The target is a DUF1579 family protein from Alphaproteobacteria, possibly only one domain of it, and the binder is a minibinder of 64 residues. Every structure described here is a computer model, and every verdict on binding was estimated from predicted interfaces, with nothing measured in the laboratory.

Target sequence: MFRSAAALAALALTAGAAHAQAPAASPCQGPEDRQMDFWVGDWDLEFDNPNGTVGRATNRITRDEFGDCVIAEHFEQTDIGYVGASWSVYDPQTGQWRQTWVDNAGTPFFLVGGPVEGQPHIFELRTTEPRGAQTPAMRRMIWEQVTEDSLVWRWQTEQADGSWADAWVRRYRRRG

Starting design: MNEQIVKNIIDKFLPGADPDKSLEELLPEFLKFLRYFFPDFDEDGPDYDAVVEIFYEYVREKRK

Here is the predicted structure of the unmutated complex.
Amino acid sequence: MFRSAAALAALALTAGAAHAQAPAASPCQGPEDRQMDFWVGDWDLEFDNPNGTVGRATNRITRDEFGDCVIAEHFEQTDIGYVGASWSVYDPQTGQWRQTWVDNAGTPFFLVGGPVEGQPHIFELRTTEPRGAQTPAMRRMIWEQVTEDSLVWRWQTEQADGSWADAWVRRYRRRG
Amino acid sequence: MNEQIVKNIIDKFLPGADPDKSLEELLPEFLKFLRYFFPDFDEDGPDYDAVVEIFYEYVREKRK
């Protein structure tokens, strides 16, 4: 038995083990990839219905379903049986965030955006196309008033004068 | 537009609606209420005829 020759085989295994111990660099580790981290978590949502009652929904926002690159959303408003999902990702080729929205009520659609210039504490995603048949208009999502445990989310419609009107305002509170 | 979701929204609308109004009088009020759930819905859109049909059929059944 070559115990010294077996040490050479151990050297080969050590070299292989040392090479295998170096983890691959994780994608999506730039500062821009972290711009939606404030949204990650489990949320209870409240909002005002037109009839004066308080509406409620939940939103679960995770990052781990597709590695570290994608913010995944599962939204649910059970009193009307509405469920939706989105996936948001930073696209370094364009310098924009992109979201795809899908739900059980309508046609999927897409949004693009990011932090608002001059107001980096406000995050904005705009639809890629005008929406509505009679009076087509751009729509946007706004995340603002962000704290550790709360934020305000708005769905807005662009007006003819270039201002934005609220269609929905959702008050997020982080669950437990 | 999912029919059961439209019916669920009708169920939220009707308690606050005037029971003496005709379906034709209620329809524009309902469509305005619906837009709070679906802001992109409008009368020229692909879902309009289906939503109107659901409204008339469902509210008529509930009033029997």

The starting design sat on the target with its first two helices and the loop that follows them. On helix 1, binder residues I5, N8, I9 and K12 lined up along the target's strand and loop around D79, I80, G81 and Y82. I5 and I9 gave greasy contact, the N8 side chain hydrogen-bonded to the backbone of I80, and K12 formed a salt bridge with D79. On helix 2, F33 and Y36 lay against the target's P50, the backbone of Y36 hydrogen-bonded to W168, and F37 nestled against I80 and W168. In the loop, F38 met Y82 and A105, and P39 met A167. D40 made salt bridges with R131 and R139. D42 used its side chain to hydrogen-bond to the backbone of A133 and Q134, and D44 rested on Q134.

Trial 1: F37W and F38L

The first design carried two neighboring mutations, F37W at the end of helix 2 and F38L at the start of the loop. Together they were predicted to be damaging, and the starting design remained the running best. F37 had filled the space by the target's I80 and W168, while F38 had covered Y82 and A105. In the new model, neither W37 nor L38 settled into a position that could be trusted. One swap enlarged an aromatic side chain and the other removed a ring, so a poorer fit in this greasy patch is a reasonable inference, though the two effects cannot be separated.

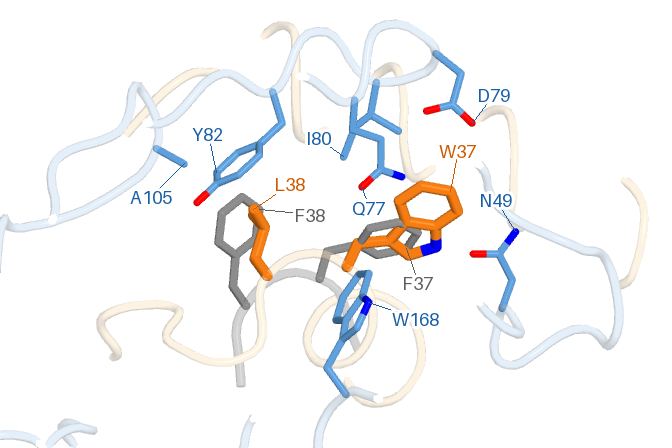
Close-up of F37W and F38L, with the old side chains in gray, the new ones in orange and the target's residues, including I80, Y82, A105 and W168, in blue. Only one of the repeated predictions is pictured each time, with dashes for its possible hydrogen bonds; the description keeps to bonds found in a majority of the models.

Trial 2: D47S

The next design had a single mutation, D47S, at the start of helix 3. Predicted binding was reduced, so the running best stood. Neither D47 nor S47 held any steady contact with the target. The one shift nearby was that the binder's K12 now also lay against the target's D79, which if anything looks favorable. The contacts therefore do not explain the loss.

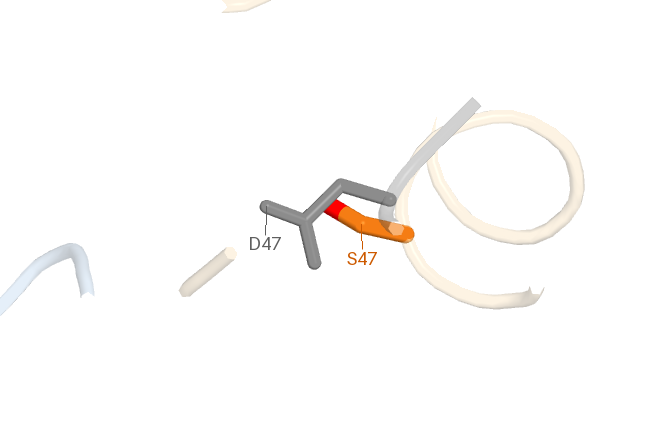
Close-up of D47S, where no target residue is close enough to be drawn.

Trial 3: N2Y, F33V and Y36L

This design combined N2Y near the binder's start with F33V and Y36L on helix 2. The modelled interaction got much weaker, and the design was dropped. N2 had only brushed the target's N104 and A105, but F33 and Y36 had both leaned on P50, and the backbone of Y36 had bonded to W168. None of the three replacements found a dependable place in the model. Losing two aromatic rings beside P50 at once may have left that area poorly covered, but the trial cannot say which mutation did the harm.

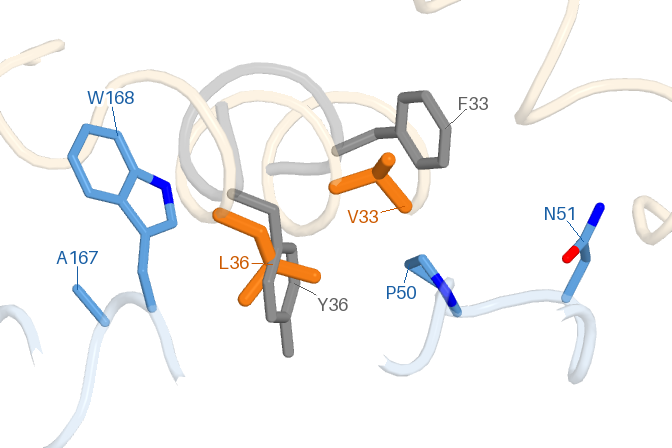
Close-up of Y36L and F33V near the target's P50, N51, A167 and W168.

Trial 4: D44G

Here one loop residue changed, D44G. The mutation was predicted to be advantageous, and this design became the running best. D44 had rested against the target's Q134; G44, with no side chain, made only slight contact with A133 and Q134. Elsewhere, the binder's F37 picked up contact with P50. The likely reading is that the acidic side chain was not earning its place here, and that the smaller, more flexible glycine suited the loop better.

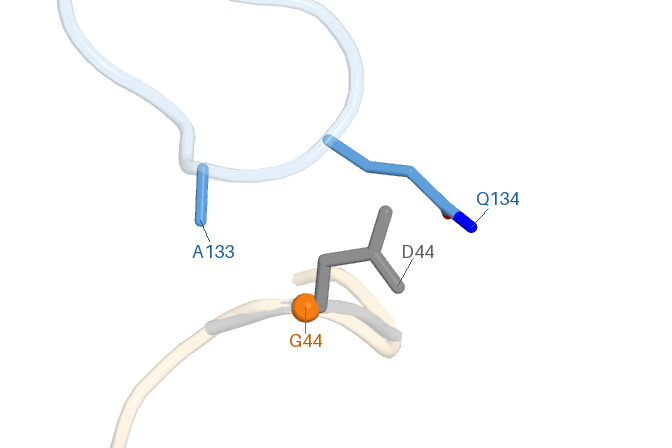
Close-up of D44G beside the target's A133 and Q134.

Trial 5: M1F and D40T

The following design paired M1F, at the very first residue, with D40T in the loop. It was predicted to diminish binding severely, and the running best was kept. M1 had shared a backbone-to-backbone hydrogen bond with the target's A105, whereas F1 made only light contact there. D40 had bridged R131 and R139 with its negative charge; T40 still touched R131 but formed no salt bridge. F37 also lost P50, and P39 lost A167, while Y36 and F37 gained contacts with F47, D48 and Q77. Threonine carries no charge to offer two arginines, which probably contributed, though M1F came along with it.

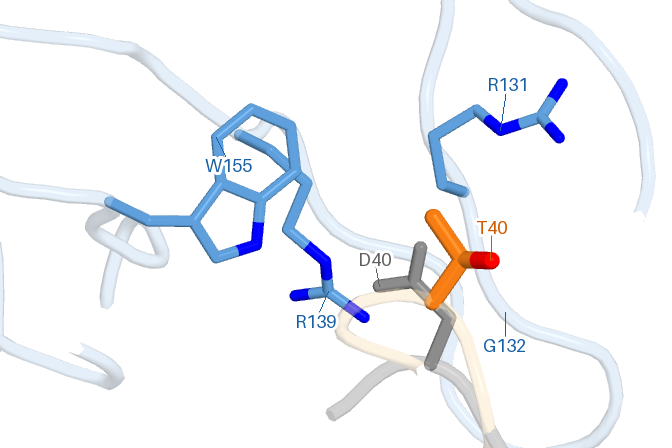
Close-up of D40T among the target's R131, G132, R139 and W155.

Trial 6: G44P

This design returned to the loop position that had just become glycine, with G44P. The predicted loss was large, and G44 stayed. P44 actually gained contact with the target's Q134, and nearby D40 and D42 reached R139 and G132, while F37 let go of P50. More contact at this spot did not bring better predicted binding. Proline is far more rigid than glycine, so the loop may have been held in a less suitable shape.

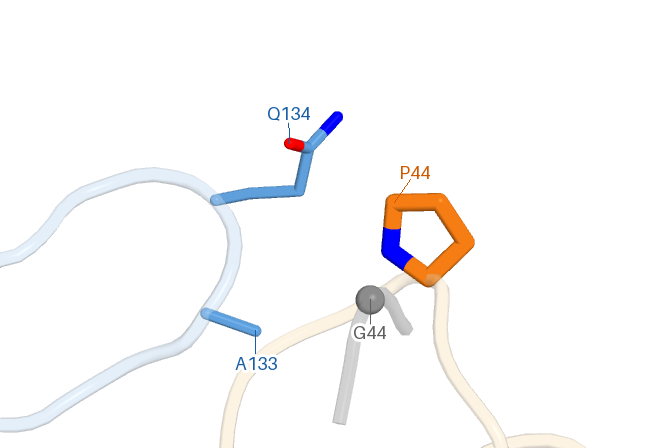
Close-up of G44P beside the target's A133 and Q134.

Trial 7: I5W

One mutation on helix 1, I5W, was tested next. It was predicted to be highly damaging, and the running best was unchanged. By this stage I5 was nestled among the target's I80, G81, Y82 and N104. W5 could not be placed there with any confidence. Tryptophan is much bulkier than isoleucine, and the simplest inference is that this site has no room for it.

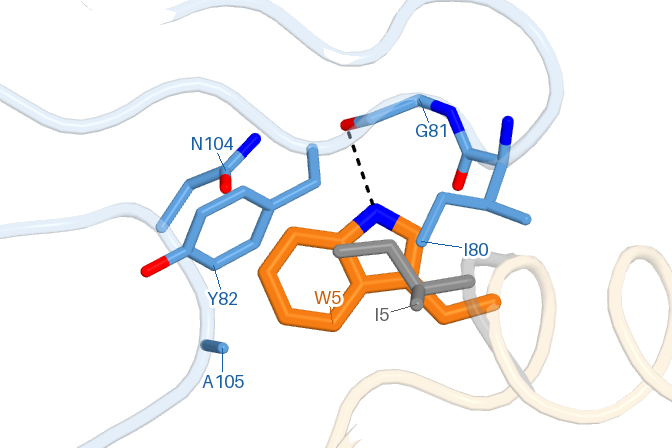
Close-up of I5W near the target's I80, G81, Y82, N104 and A105.

Trial 8: I5Y and D42N

Position 5 changed again, this time as I5Y, together with D42N in the loop. Predicted binding fell sharply, and neither mutation was carried forward. Y5 had no reliable position among I80, G81, Y82 and N104. N42 was equally unsettled, where D42 had used its side chain to hydrogen-bond to the backbone of the target's A133 and Q134. A large aromatic ring at position 5 again fits the idea of limited space, but the loss of the D42 contacts could have mattered just as much.

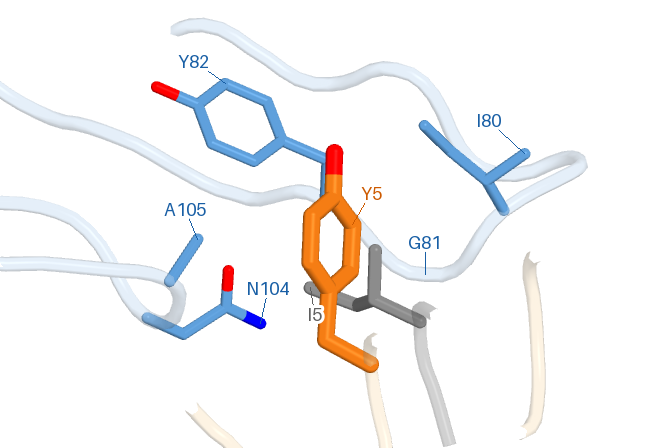
Close-up of I5Y near the target's I80, G81, Y82, N104 and A105.

Trial 9: N2D and I5V

This design took position 5 in the other direction, with the smaller I5V, and added N2D. The modelled interaction got weaker, so I5 and N2 were retained. V5 still touched I80 but gave up G81, Y82 and N104. D2 formed a backbone-to-backbone hydrogen bond with N104, and M1 moved against A105. Valine is shorter than isoleucine and may simply not have reached far enough, with the gains at the binder's start failing to make up for it. N2D was not tested apart from it.

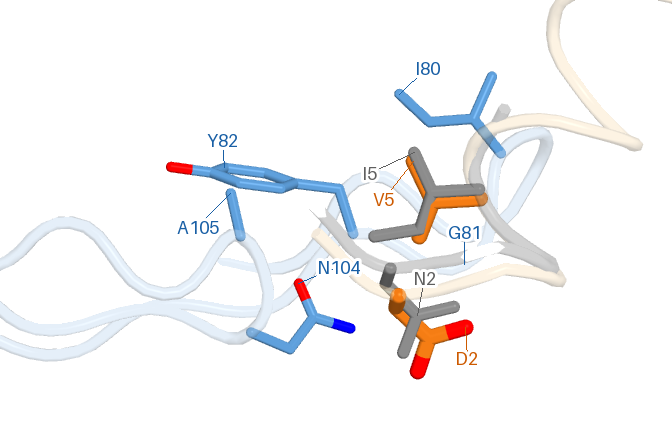
Close-up of I5V and N2D near the target's I80, G81, Y82, N104 and A105.

Trial 10: Y36G and K64S

The next pair was Y36G on helix 2 and K64S at the binder's last residue. The design was predicted to boost binding, and it became the new running best. Y36 had laid its ring on the target's P50; G36 gave that up but kept the backbone hydrogen bond to W168. Residue 64 had no steady contact before or after. With F33 and F37 still beside P50, the tyrosine ring may have been dispensable, although the share owed to K64S is unknown.

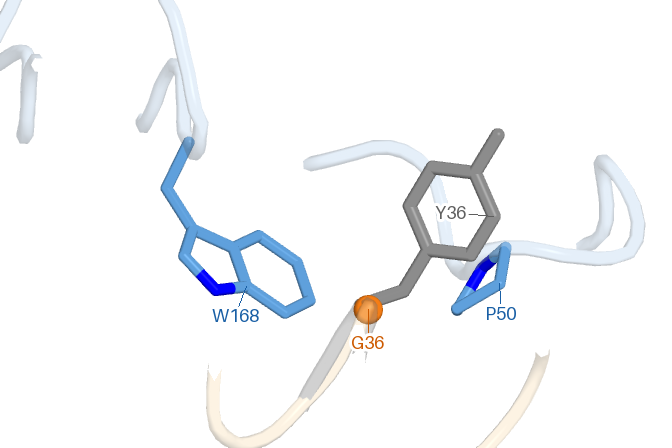
Close-up of Y36G near the target's P50 and W168.

Trial 11: P39G and E43D

Two loop mutations followed, P39G and E43D. They were predicted to be strongly damaging as a pair, and the running best held. P39 had rested on the target's A167 and W168, and G39 kept only faint contact with them. Residue 43 touched Q134 lightly in both forms. The backbone bond from G36 to W168 disappeared, and D40 shifted its packing from R131 toward R139. N2 and D42 gained contacts with A105 and G132. The loss of proline's greasy surface beside W168 is a plausible cause, with E43D not ruled out.

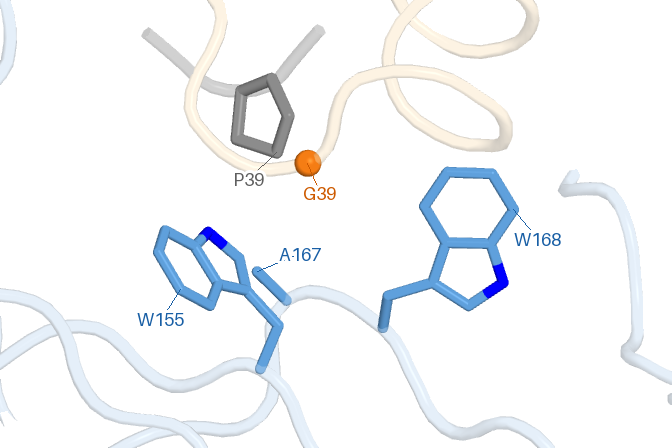
Close-up of P39G near the target's W155, A167 and W168.

Trial 12: K12L

This design changed K12 on helix 1 to leucine, alone. Predicted binding was reduced, and the running best kept its lysine. K12 had lain along D79 and I80 and paired its positive charge with D79. L12 still covered I80, and its backbone hydrogen-bonded to the target's N51, but the salt bridge was gone. The backbone of F37 gained a bond to W168, while P39 lost contact with that residue. Leucine cannot answer the charge of D79, which is the likely cost of this mutation on its own.

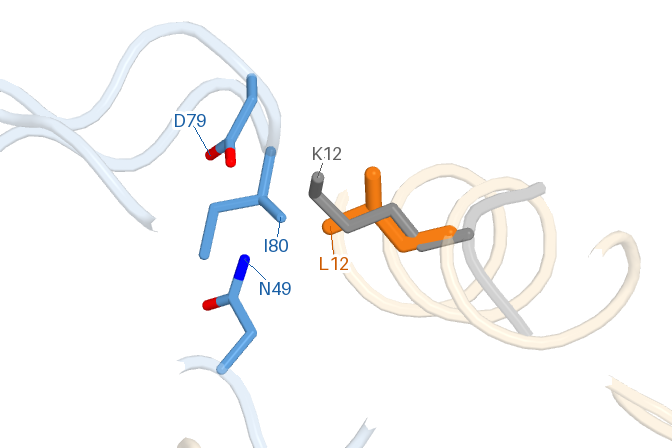
Close-up of K12L near the target's N49, D79 and I80.

Trial 13: F37L and F38V

The two neighboring phenylalanines were altered again, now as F37L and F38V. The design suffered a large predicted loss and was set aside. F37 had been lying against P50 and I80, and F38 against Y82 and A105. Neither L37 nor V38 took up a trustworthy position. Both replacements are greasy, so hydrophobic character alone seems not to be enough; the breadth of the aromatic rings may be what was missed.

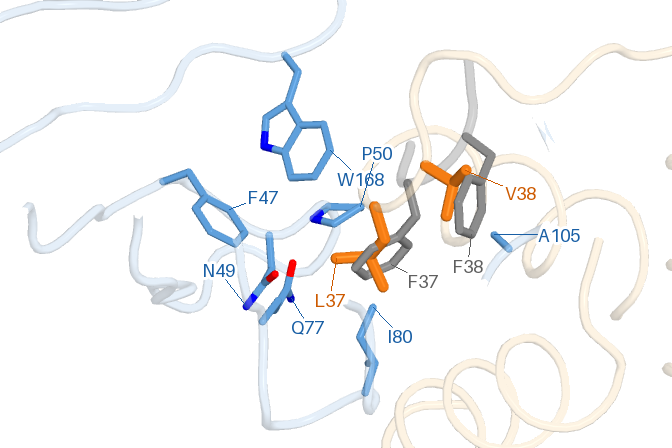
Close-up of F37L and F38V near the target's P50, I80, Y82, A105 and W168.

Trial 14: F33E

A single mutation on helix 2, F33E, replaced a ring with an acid. It was predicted to be tolerated, with binding about the same, and the running best was not replaced. F33 had touched P50 and N51; E33 kept only N51. The backbone bond to W168 passed from G36 to F37, and the backbone of P39 bonded to R139 while its contact with W168 was lost. A polar side chain is at home beside polar N51, which may have balanced the lost contact with P50.

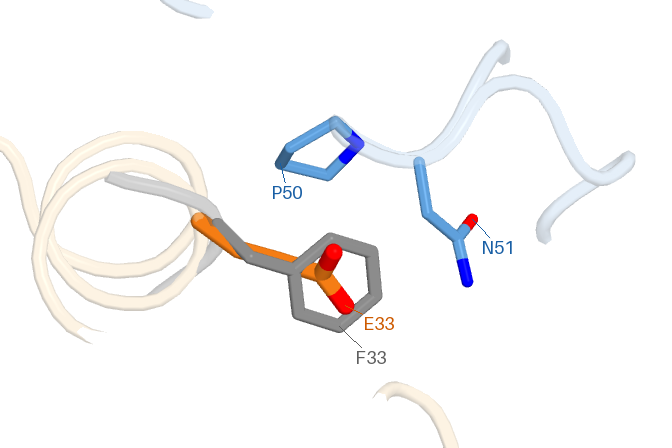
Close-up of F33E near the target's P50 and N51.

Trial 15: F33L, F37L and D40S

Three mutations came together here: F33L, F37L and D40S. Predicted binding was far poorer, and all three were left behind. None of the new side chains could be placed with confidence. The changes removed the rings near P50, N51 and I80, along with the charge that D40 had offered to R131 and R139. Losing greasy surface and charge pairing together is a likely explanation, but the blame cannot be divided.

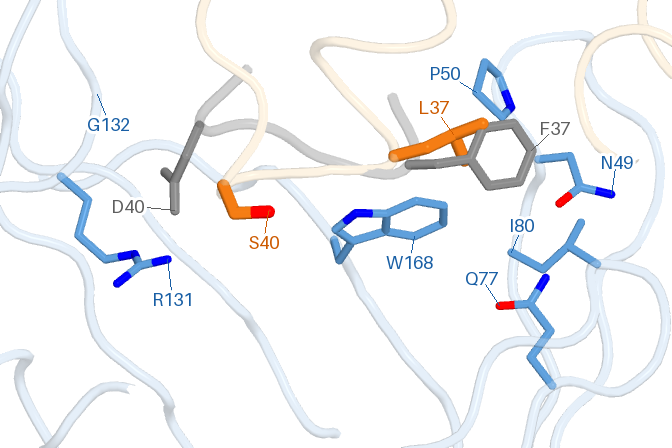
Close-up of D40S and F37L, with the variant laid onto the earlier design's pose, near the target's P50, I80, R131 and W168.

Trial 16: D40M and E43Y

D40M and E43Y again altered the loop. The modelled interaction became much weaker, and D40 and E43 were kept. M40 found new neighbors in the target's F109 and W155 and still touched R131, but the salt bridges with R131 and R139 were gone. Y43 made only light contact with A133 and Q134, and P39 reached W155. The extra greasy contact evidently did not compensate, perhaps because methionine cannot pair with arginine's charge. E43Y may have added to the loss.

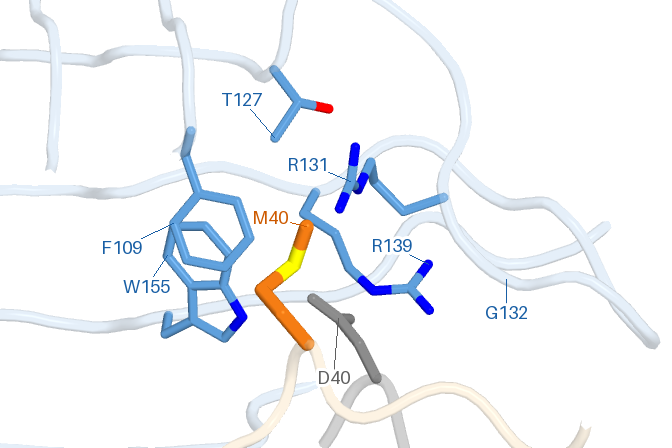
Close-up of D40M near the target's F109, R131, R139 and W155.

Trial 17: M1F, K12L and F33N

This design joined M1F, K12L and F33N. Together they were predicted to be advantageous, and the design became the running best. F1 touched A105 as lightly as M1 had. L12 lost the salt bridge with D79 and the contact with I80, but its backbone bonded to N51. N33 stayed against N51 and gave up P50. F37 and P39 gained backbone bonds to W168 and R139, while G36 lost its bond to W168 and P39 its contact there. K12L had been unfavorable alone, so its partners may have offset its cost; polar N33 beside polar N51 is one plausible help.

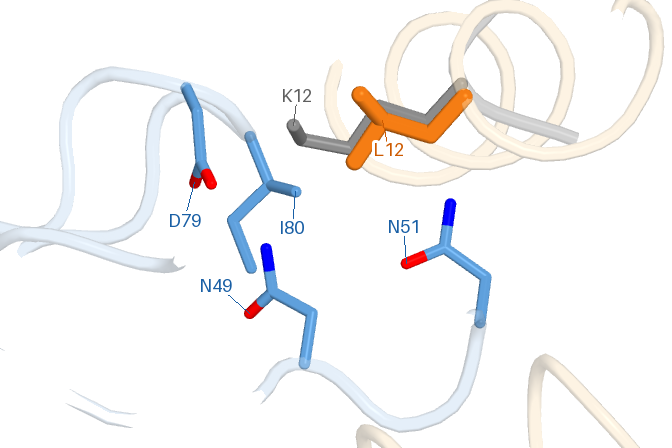
Close-up of K12L near the target's N49, N51, D79 and I80.

The overall best was this last design, which differed from the start by M1F, K12L, F33N, Y36G, D44G and K64S, and whose predicted binding was far better than the starting design's.

Final design: FNEQIVKNIIDLFLPGADPDKSLEELLPEFLKNLRGFFPDFDEGGPDYDAVVEIFYEYVREKRS

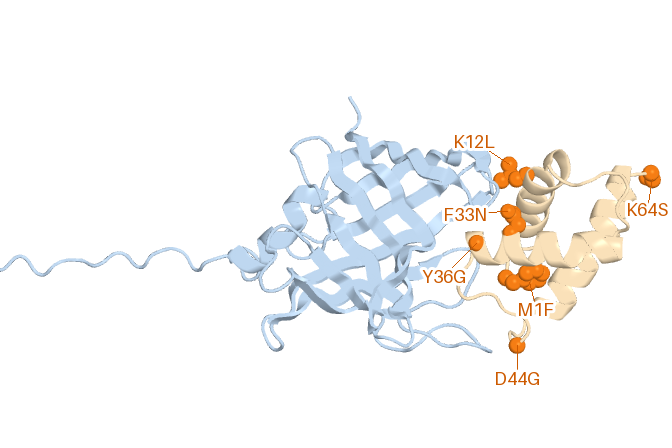
The whole final complex, with the target in pale blue, the binder in pale orange and the side chains that differ from the start as orange spheres.

What this target wants from a binder

The predictions favored a greasy core with polar and charged contacts around it. At position 5, a medium-sized isoleucine suited the target's G81, Y82 and N104; tryptophan alone was badly unfavorable, and tyrosine and valine fared poorly in pairs. Phenylalanine was the best choice seen at 37 and 38, facing P50, I80 and W168 on one side and Y82 and A105 on the other, though these positions were never changed singly. N8 and I9 held their contacts with I80 throughout and were never tested.

In the loop, the predictions favored keeping an acid at 40 for R131 and R139, since threonine, serine and methionine all accompanied large losses, each alongside other mutations. Keeping D42 for the backbone of A133 and Q134, and proline at 39 beside A167, was also favored, with the same caution. Position 44 gave the clearest lesson: glycine was better than aspartate, and proline was much worse.

The edge near P50 and N51 was more forgiving. Position 33 accepted glutamate, and asparagine appeared in the best design; position 36 did well as glycine, in company with K64S. Lysine at 12 was better than leucine when changed alone, yet leucine worked within the final combination, so that choice depends on its surroundings. The main things to avoid were oversized side chains at 5, loss of the rings at 37 and 38, loss of the charge at 40, and a stiff residue at 44.